# Designing a minibinder against a hydrogenase maturation protease

A phenylalanine on a short, acidic helix is the landmark of this site on a hydrogenase maturation protease from Gammaproteobacteria. The starting design, an 81-residue minibinder, lays its first helix against that ring and faces the nearby carboxylates with its arginine-rich second helix.

Target sequence: MEKFTVRCNVTATAGCIMLVSVFFFGNPDRGDDAAGHILQQWAEQNLTRTAEQNAELSFRFIYDFQLEPEHIFDLDGCDMAIFVDCVLNQESPTSWSRLQTGSQLMFTSHSVTPESLLFLFETTLKKNAPPCYLLGITGNQFQLGAALSDQTRNAIEEAKNLLHSKLSSEQPH

Starting binder: MLLKFLKEFAKNYSREELKIFRKYRREMRRILDKGNSDDEEFQIEFIELFEKIFKNGHKKSLEEVKKEFKEFLKDMKKKLK

Predicted complex (target, then binder):
Amino acid sequence: MEKFTVRCNVTATAGCIMLVSVFFFGNPDRGDDAAGHILQQWAEQNLTRTAEQNAELSFRFIYDFQLEPEHIFDLDGCDMAIFVDCVLNQESPTSWSRLQTGSQLMFTSHSVTPESLLFLFETTLKKNAPPCYLLGITGNQFQLGAALSDQTRNAIEEAKNLLHSKLSSEQPH
Amino acid sequence: MLLKFLKEFAKNYSREELKIFRKYRREMRRILDKGNSDDEEFQIEFIELFEKIFKNGHKKSLEEVKKEFKEFLKDMKKKLK
């Protein structure tokens, strides 16, 4: 349990830097799948400012169309990771959940699951994965050339607020 | 096979090289998506180009690397026509 808690010791409360890797996914040519790219651009402008004002946080921002096996290397060395992805017809506009390391490699021809990525991380690098979370954003239209739906546009705004909230509330004192 | 590939990847490539790889991989996938074509053969060729550019410690300038990936994408577009 304590292995997954990012915690600076008491003597370093003001000088300890927590590195958070934030992965954003989606193909902006495919309607609501643009959510990840939009959030990545927003995060680089807005979460970077939060890190500059809070000397205890540093960010590593990663963007791609989909989760790939070599993303384990951006997970390495961070204290916490957040995976931001669009979820087909999710009931809530956003969701936040803790990811569990998978028990086996689940590999498809086009993607790996986050749980499989964590399994791949631990088996390839021989160390425990950091605490990882999934921020899901609802989407319902993904055809090539489709516009961003109003539903997903509103969910993106909610996701911005959620990220600010989670990163503020999870800082050690 | 996958574990062997990842171990070679970690040994040979920096974070900056990964960013370049991912950028041009996205461009390749965008082209294939618009062309509604099978990407397996081009994906293999793309990985081989990446390995050729960055393997064995020889480092090209950023502009030379970009040029080689752009030429690959241009050739791929022609073959898809």

Every structure and binding verdict here comes from computation, not measurement. All mutations are in the binder, and each variant is built on and compared with the template, the best design so far.

## Variant 1

Is Leu6→Val/Arg15→Lys likely to be harmful to binding? Leu6 nestles among target Pro69, Glu70, Ile72, Phe73 and Leu120. Arg15 pairs with target Asp74, close to the like-charged target Arg60.

Prediction: Yes, likely very harmful. No reliable complex emerges. Both replacements keep their chemical character but are shorter, so lost reach may matter.

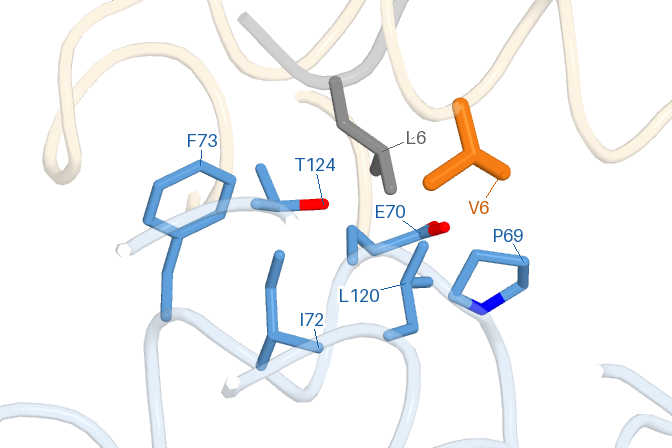
Leu6→Val near target Pro69, Ile72 and Phe73, with the old side chain gray, the new one orange and the target blue. Throughout, dashed lines are the polar contacts of just the one model drawn; the text goes by what most predictions agree on, which may be fewer bonds.

## Variant 2

Please excuse the basic question, but what does Phe9→Leu/Arg22→Asn do to affinity? Phe9 rests on target Phe73. Arg22 forms salt bridges with target Glu70 and Asp74 and hydrogen-bonds to the Glu70 backbone.

Prediction: Reduces it sharply. The binder finds no convincing placement. Short, neutral asparagine seems ill suited to spanning those carboxylates, though the mutations are not separated.

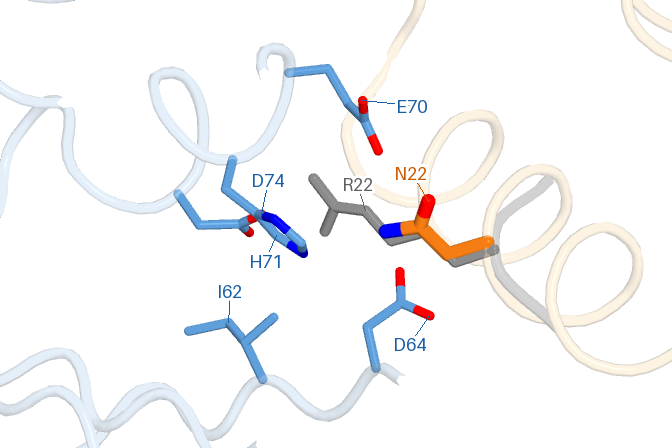
Arg22→Asn, overlaid on the template's pose, near target Glu70 and Asp74.

## Variant 3

Does Arg15→Trp/Phe21→Glu/Arg22→Asn/Arg29→Gln gain or lose affinity? Arg15 and Arg22 share target Asp74, Phe21 grazes target Glu70, and Arg29 lies on target Phe65 while pairing with Glu68.

Prediction: It loses heavily. The docking becomes uncertain, plausibly because removing arginines and adding glutamate spoils the charge match with an acidic surface.

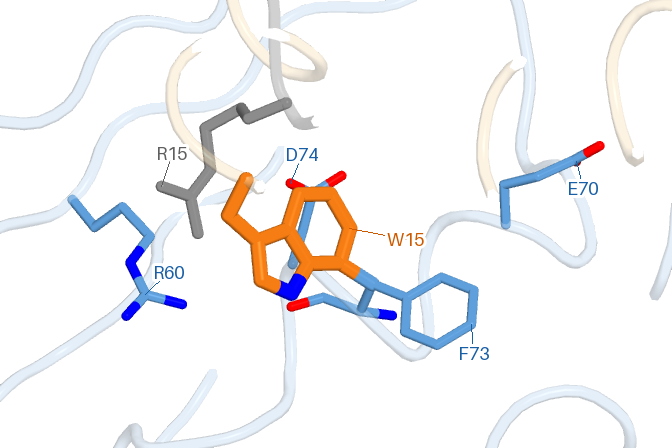
Arg15→Trp near target Arg60, Phe73 and Asp74.

## Variant 4

Is Leu6→Val/Lys7→Gln/Arg15→His/Arg26→Lys likely to hurt binding? Leu6 fills the patch beside target Phe73, Lys7 has no steady partner, and Arg15 pairs with target Asp74. Arg26 lies along target Tyr63, Asp64 and Phe65, bonding to the Tyr63 backbone and the Asp64 carboxylate.

Prediction: Yes, likely harmful. Val6 loses target Leu120, which Gln7 now touches. His15 disengages, and Lys26 keeps the aromatic contacts but neither polar bond. Salt bridges from Arg22 to target Glu70 and Arg25 to target Asp64 also vanish. New packing by binder Phe21 and Asp33 apparently cannot offset the thinner polar network.

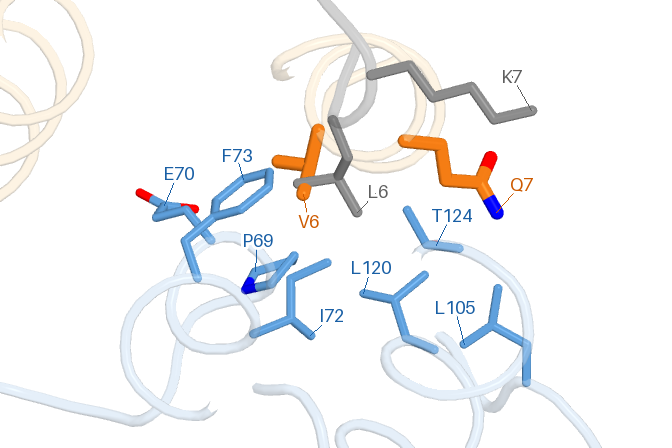
Leu6→Val/Lys7→Gln near target Ile72, Phe73 and Leu120.

## Variant 5

What does Leu6→Ala/Phe9→Tyr/Ala10→Asp/Arg30→His do to affinity? The first three positions gather around target Phe73, while binder Arg30 pairs with target Asp29.

Prediction: Reduces it greatly. No dependable binding mode remains. Shrinking the leucine and putting a charge beside the ring probably undermines the hydrophobic patch.

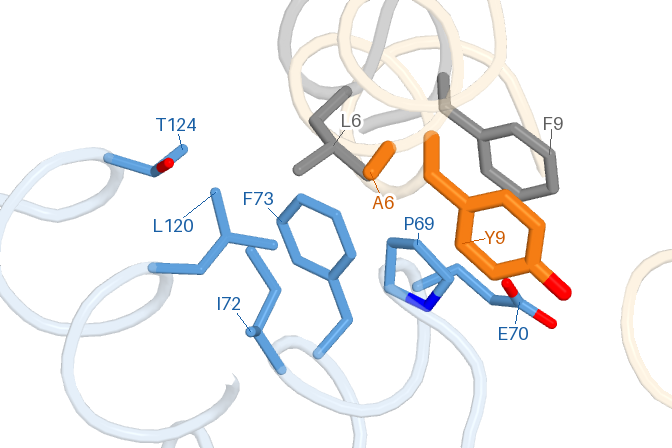
Leu6→Ala/Phe9→Tyr near target Pro69, Phe73 and Leu120.

## Variant 6

Explain whether Arg15→Tyr/Arg22→Ile gains or loses affinity. Both arginines pair with target Asp74, and Arg22 also holds target Glu70.

Prediction: It loses a great deal. The model cannot settle on a complex, perhaps because neither replacement offers Asp74 a positive partner.

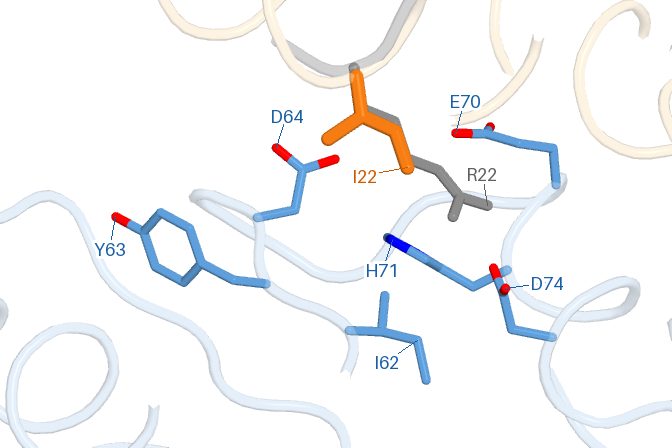
Arg22→Ile, overlaid on the template's pose, near target Glu70, His71 and Asp74.

## Variant 7

Is Ala10→Gly/Leu18→Gln likely to be harmful? Ala10 touches target Phe73, and Leu18 leans on target Glu70.

Prediction: Yes, likely harmful. Gly10 only brushes the ring, and Gln18 has no lasting contact. Small nonpolar contacts seem to count, and glycine may also loosen the helix.

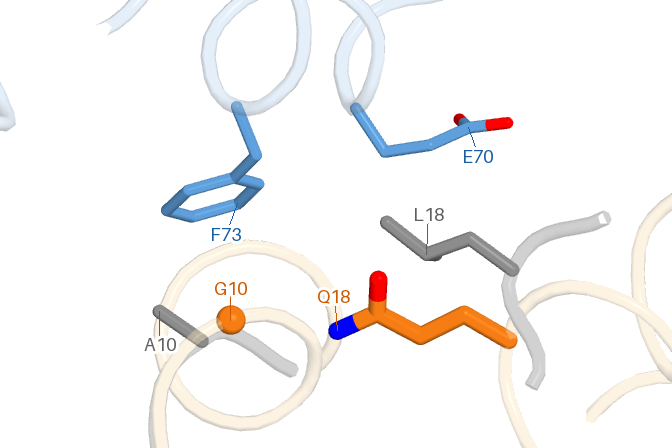
Ala10→Gly/Leu18→Gln near target Glu70 and Phe73.

## Variant 8

What happens to affinity with Leu6→Ser/Arg26→His? Leu6 sits between target Pro69 and Phe73, and Arg26 holds the target's Tyr63–Phe65 stretch.

Prediction: It falls steeply. No trustworthy pose is found. Serine offers little nonpolar surface and histidine lacks arginine's reach, so both helices may lose their grip.

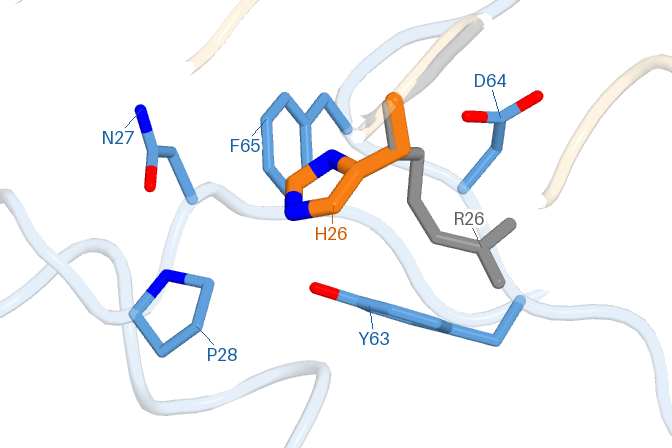
Arg26→His, overlaid on the template's pose, near target Tyr63, Asp64 and Phe65.

## Variant 9

Does Arg15→Lys/Arg22→Leu gain or lose affinity against the template? These arginines supply the salt bridges to target Asp74, with Arg22 also bonding to target Glu70.

Prediction: It loses heavily. The binder docks differently, with Leu22 on target Pro69 and Phe73 and Lys15 against target Thr123. Arg22 may therefore help set the original orientation.

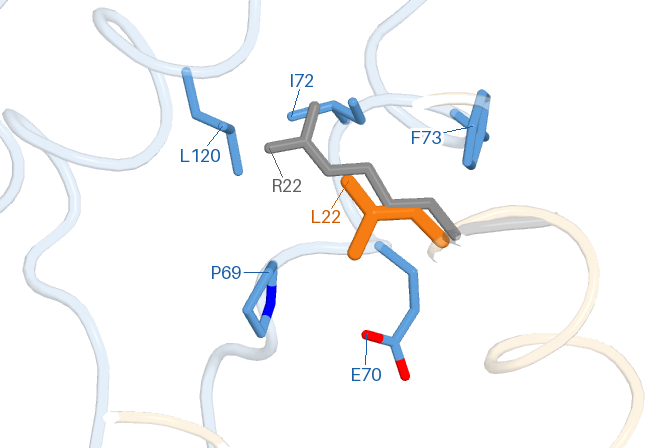
Arg22→Leu, with the template overlaid on the variant's pose, near target Pro69 and Phe73.

## Variant 10

Is Lys7→Leu/Phe21→Arg/Arg22→Leu/Asp33→Gln likely to harm binding? Lys7 is free, Phe21 skims target Glu70, and Arg22 bonds to it. Asp33 hydrogen-bonds to target Asn27 and pairs with target Arg30.

Prediction: Yes, likely very harmful. The placement is unreliable. An arginine at position 21 apparently cannot stand in for Arg22, although the other mutations cloud that reading.

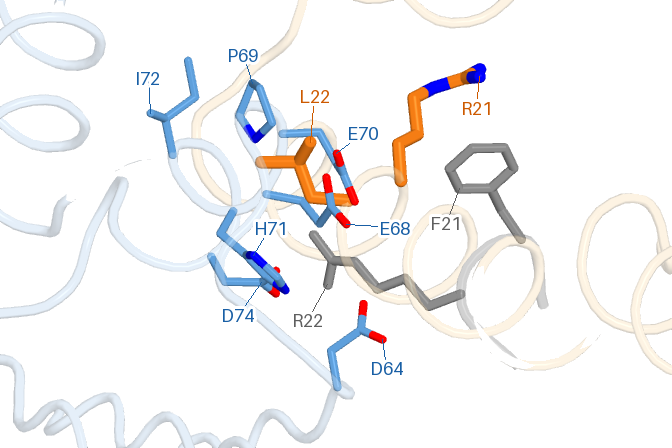
Phe21→Arg/Arg22→Leu, overlaid on the template's pose, near target Glu68, Glu70 and Asp74.

## Variant 11

What does Arg22→Met/Arg25→Tyr do to affinity? Arg22 links target Glu70 and Asp74, while Arg25 pairs with target Asp64, Glu68 and Glu70.

Prediction: Reduces it drastically. No credible complex forms. Both replacements are sizeable but neutral, suggesting that bulk alone does not satisfy this acidic cluster.

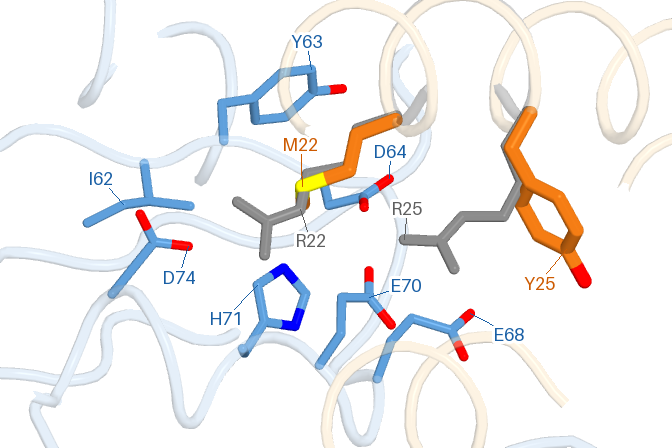
Arg22→Met/Arg25→Tyr, overlaid on the template's pose, near target Asp64, Glu68 and Glu70.

## Variant 12

Explain whether Leu3→Ala/Arg29→Thr gains or loses affinity. Leu3 just reaches target Thr124, and Arg29 contacts target Phe65 and Glu68.

Prediction: Neither; affinity is roughly conserved. Ala3 makes no steady contact, and Thr29 keeps Phe65 without the salt bridge. Binder Asp33 trades its bond to target Asn27 for packing on target Leu144. The charge at position 29 looks dispensable, but the template is unchanged.

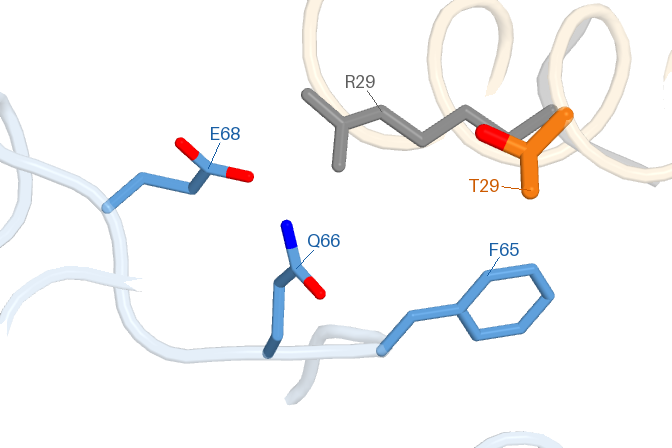
Arg29→Thr near target Phe65, Gln66 and Glu68.

## Variant 13

Is Arg29→Tyr/Gln43→Leu likely to be harmful? Arg29 rests on target Phe65 and pairs with Glu68. Gln43, on the binder's third helix, has no regular target contact.

Prediction: No, likely beneficial, and this becomes the template. Tyr29 packs on Phe65 and hydrogen-bonds to Glu68, a natural fit for a ring bearing a hydroxyl. Leu43 stays off the target, though an indirect contribution is possible.

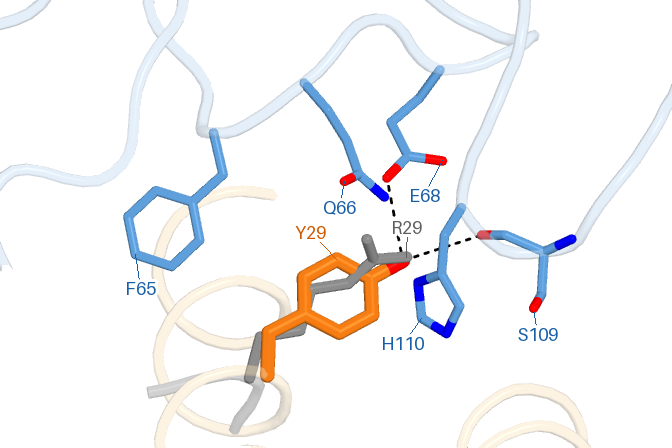
Arg29→Tyr near target Phe65, Gln66 and Glu68.

## Variant 14

What does Leu18→His/Arg22→Tyr/Arg25→Asn/Asp33→Gln do to affinity? In the new template, Leu18 grazes target Glu70 and Asp74, both arginines engage the acidic cluster, and Asp33 pairs with target Arg30.

Prediction: Reduces it severely. No well-defined pose survives. Neutral polar groups are presumably poor substitutes for these salt bridges.

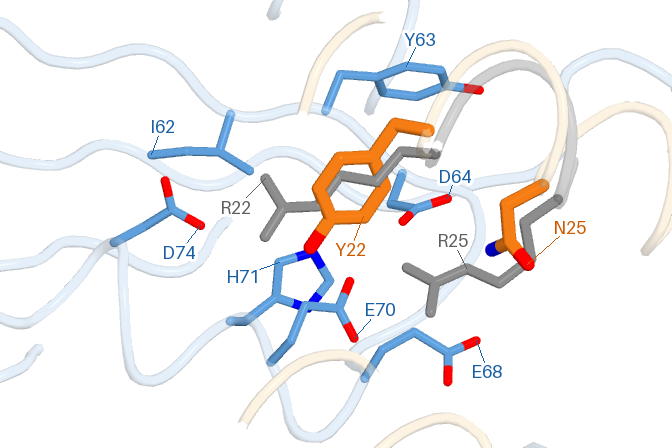
Arg22→Tyr/Arg25→Asn, overlaid on the template's pose, near target Asp64, Glu70 and Asp74.

## Variant 15

Does Phe9→Tyr/Ala10→Gly/Arg30→His/Asp33→Glu gain or lose affinity? Phe9 touches target Glu70 and Phe73, and Ala10 touches Phe73. Binder Arg30 contacts target Asp29 and Phe65, while Asp33 pairs with target Arg30.

Prediction: It loses heavily. Tyr9 keeps only Phe73, Gly10 lets go, and His30 scarcely reaches Asp29, although Glu33 retains its salt bridge. Losses at both ends of the interface probably add up.

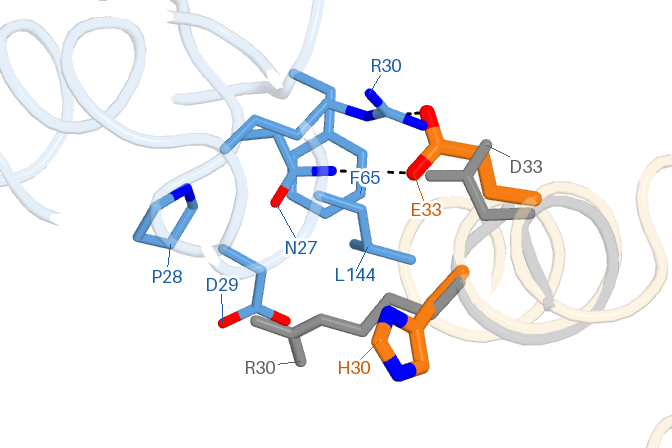
Arg30→His/Asp33→Glu near target Asp29, Arg30 and Phe65.

## Variant 16

Is Leu2→Ile/Phe9→Leu/Ser14→Asn/Glu51→Val likely to harm binding? Leu2 lies on target Pro69, and Phe9 on target Glu70 and Phe73. Ser14 and Glu51 have no consistent target partners.

Prediction: No, likely beneficial, and all four mutations enter the template. Ile2 keeps Pro69 and adds target Phe107, Leu9 retains Phe73, and Asn14 and Val51 remain unengaged. The wider hydrophobic contact may explain the gain, but no mutation is isolated. Tolerance of Leu9 here also points toward Arg22→Asn as the trouble in variant 2.

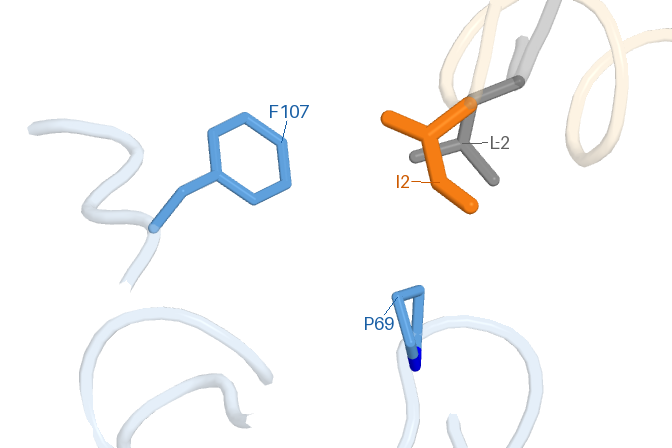
Leu2→Ile near target Pro69 and Phe107.

## Variant 17

What does Leu3→Trp/Leu6→Trp/Arg25→His/Arg26→Lys do to affinity? Leu3 brushes target Leu120, Leu6 fills the neighboring patch, and both arginines pair with target Asp64 among other contacts.

Prediction: Reduces it greatly. The complex cannot be modelled with confidence. The tryptophans may crowd the patch while the arginine replacements weaken the polar network.

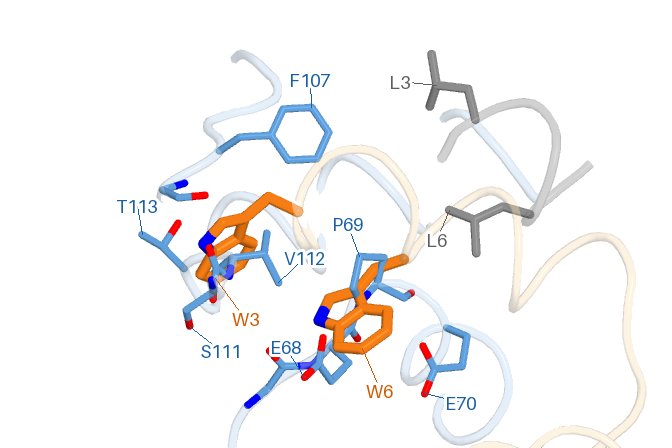
Leu3→Trp/Leu6→Trp, overlaid on the template's pose, near target Pro69, Glu70 and Phe107.

## Variant 18

Explain whether Leu3→Glu/Glu17→Ala gains or loses affinity. Leu3 makes only glancing contact with target Leu120, and Glu17 has no steady target partner.

Prediction: It loses heavily. The binder adopts another pose, with neither new residue holding the target. The contacts do not explain so large a change.

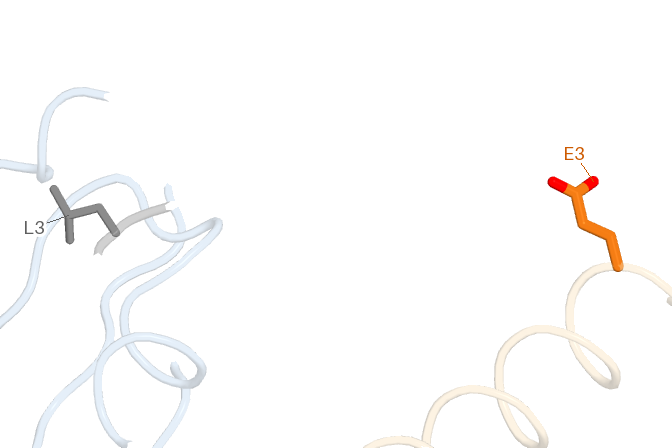
Leu3→Glu, with the template overlaid on the variant's pose and no target residue close enough to draw.

## What does this target want from a binder?

The best design is variant 16, which carries Leu2→Ile/Phe9→Leu/Ser14→Asn/Arg29→Tyr/Gln43→Leu/Glu51→Val. Its interface is modelled confidently, and it is predicted to bind better than the starting design.

Its sequence: MILKFLKELAKNYNREELKIFRKYRREMYRILDKGNSDDEEFLIEFIELFVKIFKNGHKKSLEEVKKEFKEFLKDMKKKLK

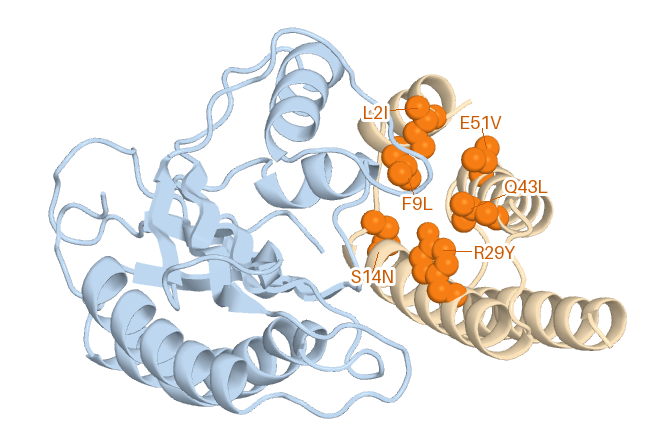
The whole complex, with the target pale blue, the binder pale orange and side chains that differ from the start as orange spheres.

On the binder's first helix, the predictions favor moderately sized nonpolar side chains: Ile2 against target Pro69 and Phe107, Leu6 in the patch bounded by target Pro69, Ile72, Phe73 and Leu120, and Leu9 and Ala10 on target Phe73.

On the second helix, they favor arginines at 15, 22, 25 and 26, facing target Asp64, Glu68, Glu70 and Asp74. Arg22 has the strongest case, since every variant replacing it suffers a large predicted loss, although it is never mutated alone. Position 29 needs no charge, and tyrosine suits its target neighbors Phe65 and Glu68. Binder Arg30 and Asp33 complete the interface by pairing with target Asp29 and Arg30, respectively.

With the caveat that mutations always come in groups, the predictions argue against neutralizing or shortening the central arginines, shrinking or greatly enlarging Leu6, and placing glycine or aspartate at position 10.